Interviewer: The target is a type II toxin-antitoxin system HicA family toxin from Leptospira: MSSFNTKEMMSSLVRKGFVEQPARDHHFYFFYYKGKKTNIFTKISHGSDYKEYRDRLFSSVKKQLRFKTNEDLKKFSECTFTEEQYIKLLQEEGLIENDENSSLDPSH

The starting minibinder is: QNFKFKSLPGVDVSELSPELLEQLEELRKKIKEKIEKGELSEEKYASKFPDGMIIYFLKIKDKDGNKYSVDLLEDPDGEITIVDIKQ

Predicted starting complex, target first:
Amino acid sequence: MSSFNTKEMMSSLVRKGFVEQPARDHHFYFFYYKGKKTNIFTKISHGSDYKEYRDRLFSSVKKQLRFKTNEDLKKFSECTFTEEQYIKLLQEEGLIENDENSSLDPSH
Amino acid sequence: QNFKFKSLPGVDVSELSPELLEQLEELRKKIKEKIEKGELSEEKYASKFPDGMIIYFLKIKDKDGNKYSVDLLEDPDGEITIVDIKQ
């Protein structure tokens, strides 16, 4: 059974380039890459009833952050999955541009 | 363009019939109008973000009496995304 601590996840999101936007008892996190907002975002509720995400909430955040495994999402929440690794994951999935080598020359 | 909704990954929208989607859009428009006129508190029914996005916290009911809490995100271009549904 996989779960993440919400305070840890919120801290990790900000450290990895997500911008926090609070709205009532929910915090939205929008991923920015090179100053440009992407289509990647998630919502984390806070308060005594939301100390931990598990089951459906865990799975929803996993999909919204584009993780394929529970282990990687867990590592993300614990900051053992780095910002660089997250950027590489998104680049490999074609969700953000590659860095300065973003030339799409398939000359192999 | 009026009620074309996207959904955030992981959000199950299967219970939102065309009728409920229409109800959601009508309610969203009404709330937006009232907020713009200063007739309604933003925090209870909606919040504006600094970059011009608006999040709405809506409650609707289908014809069978089932109640849903639905959160909608509007971007500055007017595109609407369903970001949460609870029953």

All structures and binding effects here are predictions, not experimental findings.

Is binding enhanced by the binder swap L73->Y?

Designer: L73, on the third strand, rests against target F30 and F41. Predicted binding is essentially unaltered, so the starting design remains the parent, the design each step builds on. Tyrosine keeps both aromatic partners, while binder F49 loses contacts and M53 and I55 gain some, perhaps balancing out.

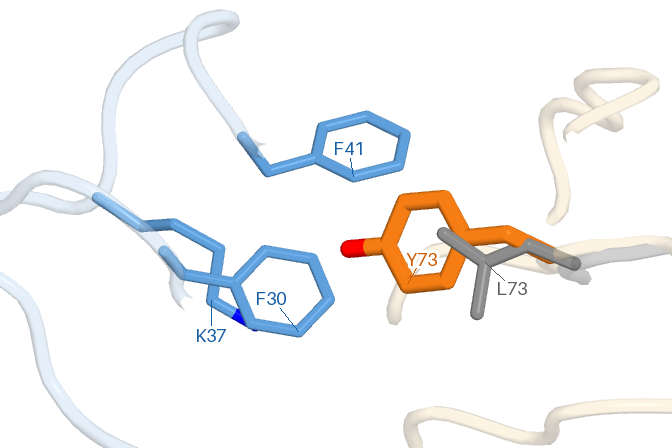
L73->Y, with the old side chain gray, the new one orange, and target F30, K37 and F41 blue. Only one of the repeated predictions is pictured each time, with dashes for its possible hydrogen bonds; a bond that most other predictions lack is treated as absent in the text.

Interviewer: Would S47->I/L73->W be a step backward?

Designer: S47, on the first strand, grazes target A23, and L73 meets target F30 and F41. Yes, predicted binding worsens sharply, with no reliable bound arrangement. Tryptophan may be too bulky, though either swap could be responsible.

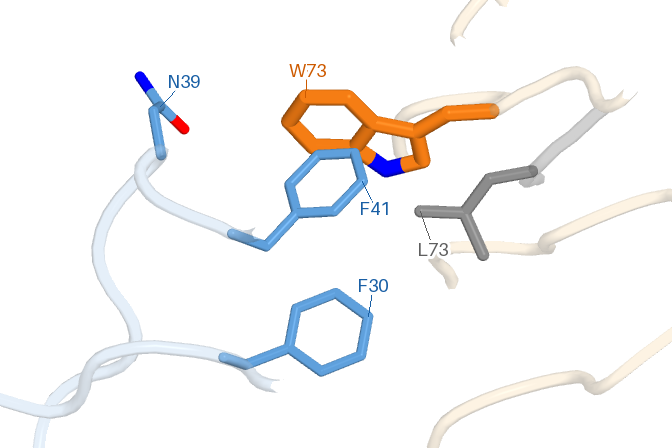
L73->W beside target F30, N39 and F41.

Interviewer: Assess whether P50->D damages binding.

Designer: P50, in a loop, brushes target Q21. Predicted binding suffers. Aspartate makes the same faint contact, so the contacts don't explain the loss.

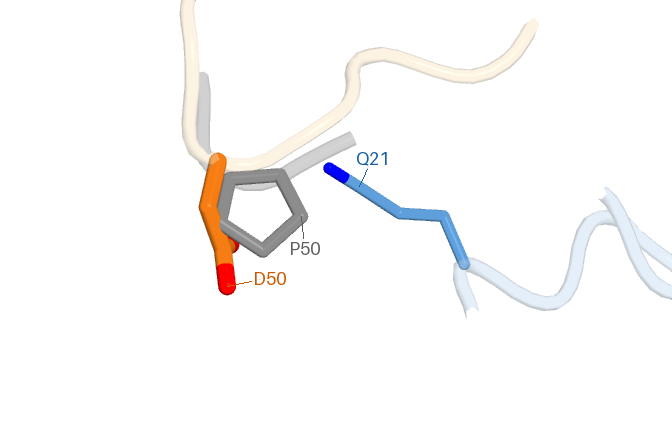
P50->D beside target Q21.

Interviewer: Does F49->H/L73->I enhance binding?

Designer: F49, on the first strand, covers target Q21, A23, F28 and F30, while L73 meets target F30 and F41. No, modelled binding is greatly diminished. Isoleucine keeps its partners and adds target F28, but histidine retains only Q21, with a hydrogen bond. Losing phenylalanine's hydrophobic coverage is a plausible cause.

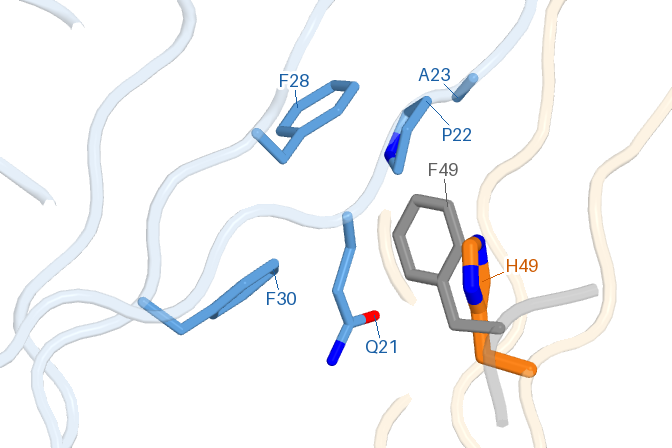
F49->H near target Q21, A23, F28 and F30.

Interviewer: Would L8->E/P9->E set the binder back?

Designer: In this loop, L8 lies against target F41 and Q64, and P9 against target K63 and Q64. Yes, predicted binding worsens severely, and the binder's placement becomes uncertain. Glutamates probably replace nonpolar packing poorly.

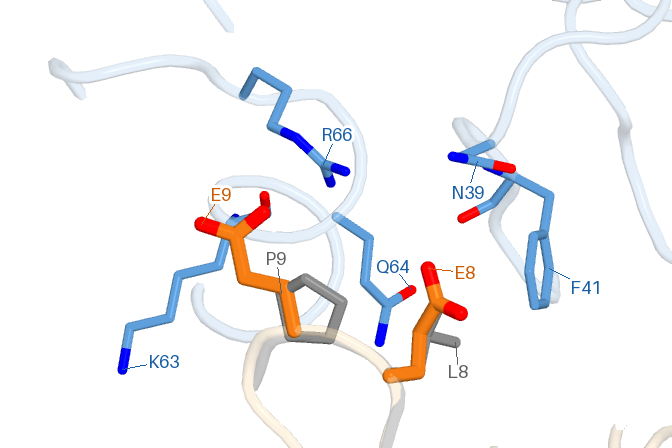
L8->E/P9->E overlaid on the parent's pose, near target F41, K63 and Q64.

Interviewer: Does L8->E/M53->D damage binding?

Designer: L8 touches target F41 and Q64, and M53, on the second strand, touches target F30 and K37. It does; computed binding suffers badly, and no dependable pose emerges. Both swaps put charge beside a target phenylalanine, where shedding water is likely costly.

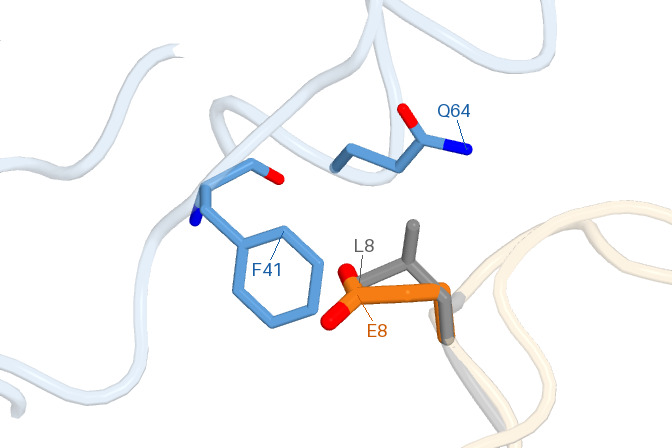
L8->E overlaid on the parent's pose, beside target F41 and Q64.

Interviewer: Is binding enhanced by F57->Y/L73->R?

Designer: F57, on the second strand, meets target A23 and R24, and L73 meets target F30 and F41. No, predicted binding is much diminished. Tyrosine keeps only R24, and binder K44 loses its backbone hydrogen bond to that residue. Arginine keeps leucine's partners but sits near target K37, suggesting charge repulsion.

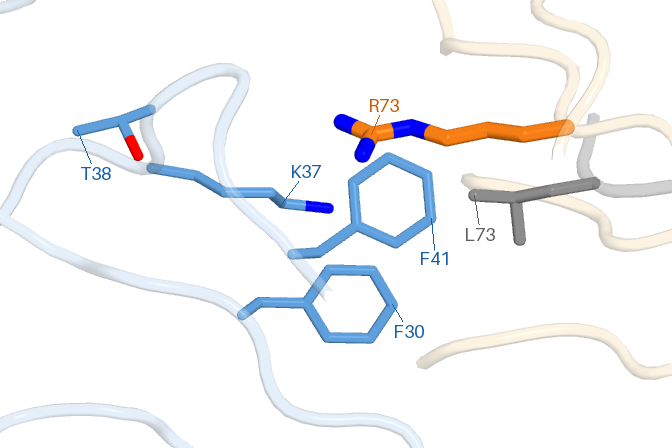
L73->R near target F30, K37 and F41.

Interviewer: Would G10->Y/K86->S be a step backward?

Designer: Loop residue G10 makes a backbone hydrogen bond to target S60, and K86, on the fourth strand, skims target H26 and Y50. Yes, modelled binding worsens greatly, leaving the placement unresolved. The loop may need glycine's small size, but that swap isn't isolated.

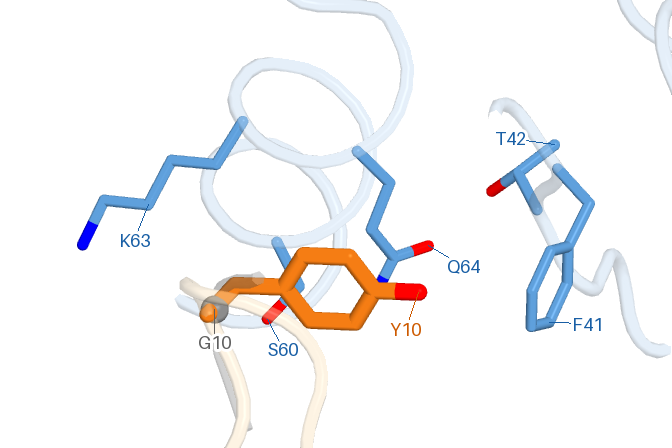
G10->Y overlaid on the parent's pose, near target F41, S60 and Q64.

Interviewer: Assess whether M53->D/F57->I damages binding.

Designer: M53 leans on target F30 and K37, and F57 on target A23 and R24. It does; predicted binding suffers. Aspartate forms a salt bridge with K37 but leaves F30, and isoleucine only grazes target A23 and H26. The charge pair apparently cannot repay the lost packing.

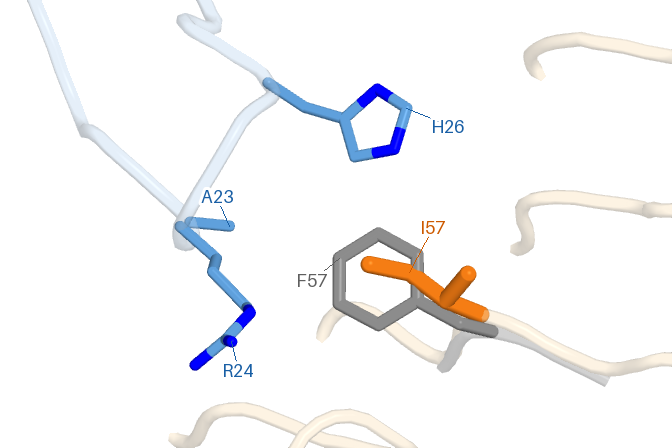
F57->I beside target A23, R24 and H26.

Interviewer: Does P9->N/F49->L enhance binding?

Designer: P9 sits against target K63 and Q64, and F49 spans target Q21, A23, F28 and F30. No, expected binding is sharply diminished, with no trustworthy pose. A looser loop, the missing aromatic ring or both could explain it.

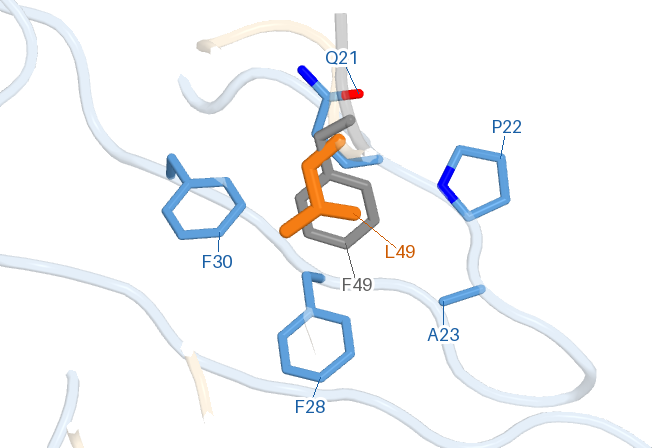
F49->L overlaid on the parent's pose, near target Q21, A23, F28 and F30.

Interviewer: Would F49->S be a step backward?

Designer: F49 covers that same target patch. Yes, predicted binding worsens greatly. Serine scarcely reaches target Q21, although binder S47 gains a hydrogen bond to the backbone of target P22. This single swap suggests that the patch needs a large hydrophobic partner.

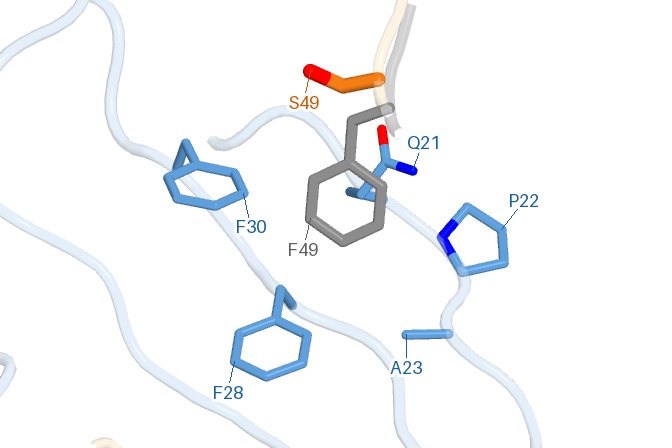
F49->S near target Q21, P22, F28 and F30.

Interviewer: Does P9->S/E43->S damage binding?

Designer: P9 contacts target K63 and Q64, while E43, in another loop, brushes target R24. It does; computed binding suffers heavily. S43 still brushes R24. S9 keeps K63 and the backbone hydrogen bond to Q64, but no longer packs against Q64. Proline's shape and rigidity may be what is missed.

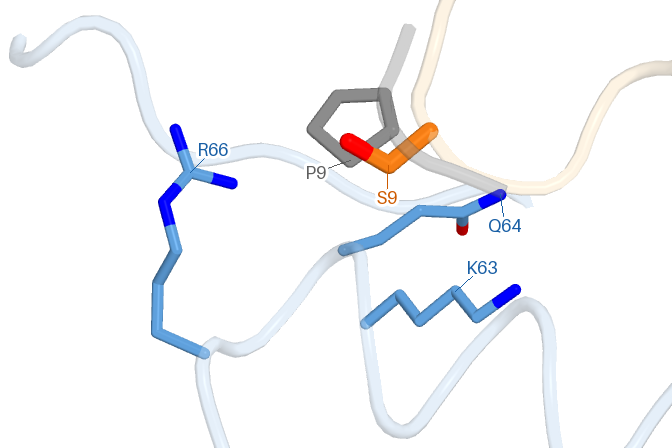
P9->S beside target K63, Q64 and R66.

Interviewer: Is binding enhanced by D71->M?

Designer: D71, on the third strand, only just reaches target K43. Yes, predicted binding is enhanced, and this becomes the parent. Methionine settles against target H26 and K43, probably because its longer, nonpolar chain covers surface that aspartate leaves open.

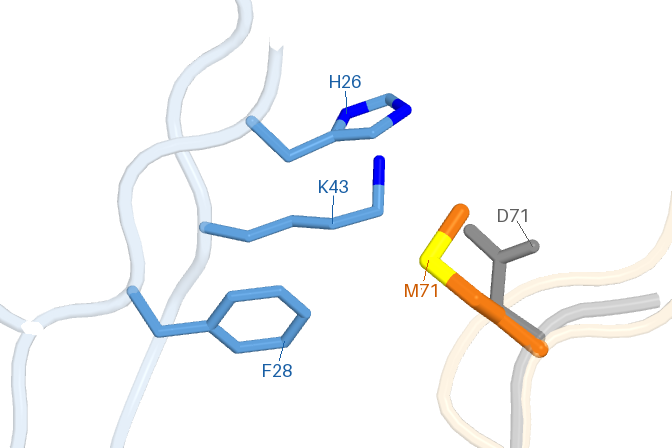
D71->M beside target H26, F28 and K43.

Interviewer: Would S47->T/F57->Y be a step backward?

Designer: In this parent, S47 grazes target A23 and R24, and F57 rests on both. No, it is a predicted step forward, and the new parent. Threonine packs against A23, tyrosine keeps R24, and binder M71 loses target K43. Threonine's extra methyl may cover the surface tyrosine gives up, but neither swap can be credited alone.

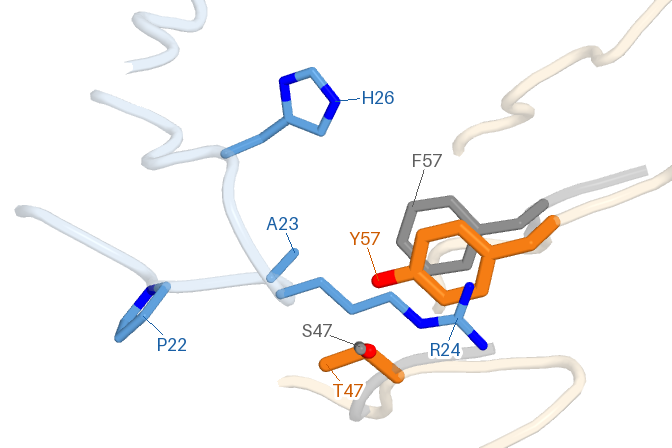
S47->T/F57->Y near target P22, A23, R24 and H26.

Interviewer: Assess whether Y57->F/M71->D damages binding.

Designer: Y57 lies against target R24, and M71 now against target H26 and F28. It does; modelled binding suffers greatly. Phenylalanine regains target A23 and aspartate forms a salt bridge with target K43, but methionine's packing disappears, as does binder E43's backbone hydrogen bond to R24. T47 alone seems unable to sustain the gains.

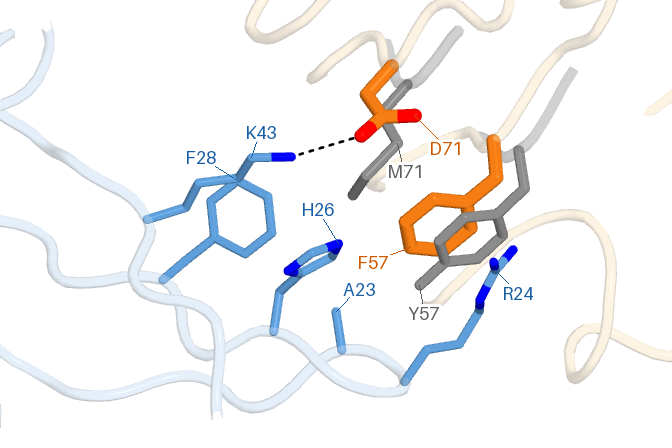
Y57->F/M71->D near target A23, R24, H26, F28 and K43.

Interviewer: Does E43->Y enhance binding?

Designer: E43 makes that backbone hydrogen bond to target R24. No, predicted binding is essentially unaltered, and the parent stays. Tyrosine keeps the bond, which presumably depends little on the side chain.

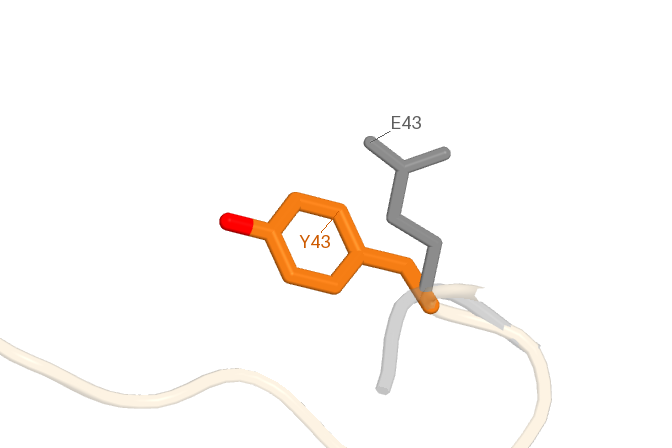
E43->Y, with no target residue close enough to show.

Interviewer: Would D51->E/I55->R set the binder back?

Designer: Loop residue D51 lightly touches target Y32 and K37, and I55, on the second strand, sits on target F28. Yes, predicted binding worsens drastically, with no convincing placement. Forcing arginine's charge into a hydrophobic contact is a likely cause, though the swaps aren't separated.

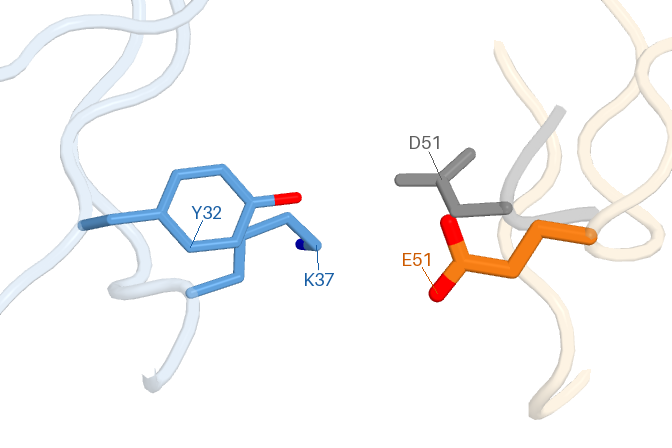
D51->E overlaid on the parent's pose, beside target Y32 and K37.

Interviewer: Which design comes out best?

Designer: The one carrying S47->T/F57->Y/D71->M, predicted to bind far better than the start, with a confidently modelled interface: QNFKFKSLPGVDVSELSPELLEQLEELRKKIKEKIEKGELSEEKYATKFPDGMIIYYLKIKDKDGNKYSVMLLEDPDGEITIVDIKQ

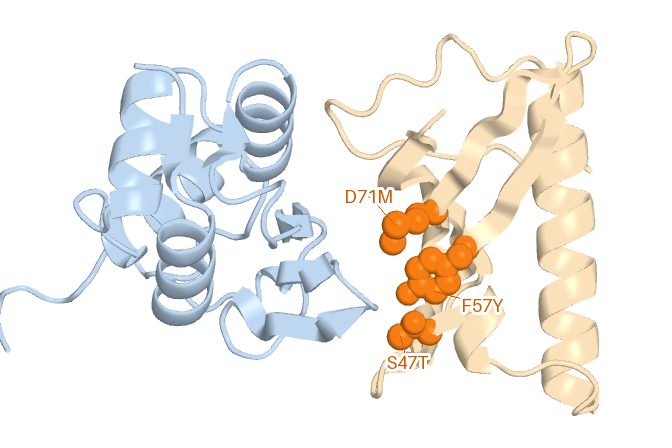
The final complex, with the target pale blue, the binder pale orange and the changed side chains as orange spheres.

Interviewer: What does this target want from a binder?

Designer: The predictions favor a hydrophobic sheet face over target F28, F30 and F41. The binder supplies it with aromatic F49 and nonpolar M53, I55, L73 and V83, and M71 extends it to target H26. Tyrosine is tolerated at binder position 73, and the T47 and Y57 pair suits target A23 and R24.

Around that face, they favor keeping the binder's loop of nonpolar L8, rigid P9 and small G10 against target F41, S60, K63 and Q64. The best design also has backbone hydrogen bonds from binder positions 43 and 44 to target R24, and a salt bridge from binder D84 to target K43.

They disfavor shrinking binder F49, replacing P9 or P50, and trading hydrophobic packing for charge, even when a salt bridge results, though much of that evidence comes from paired swaps.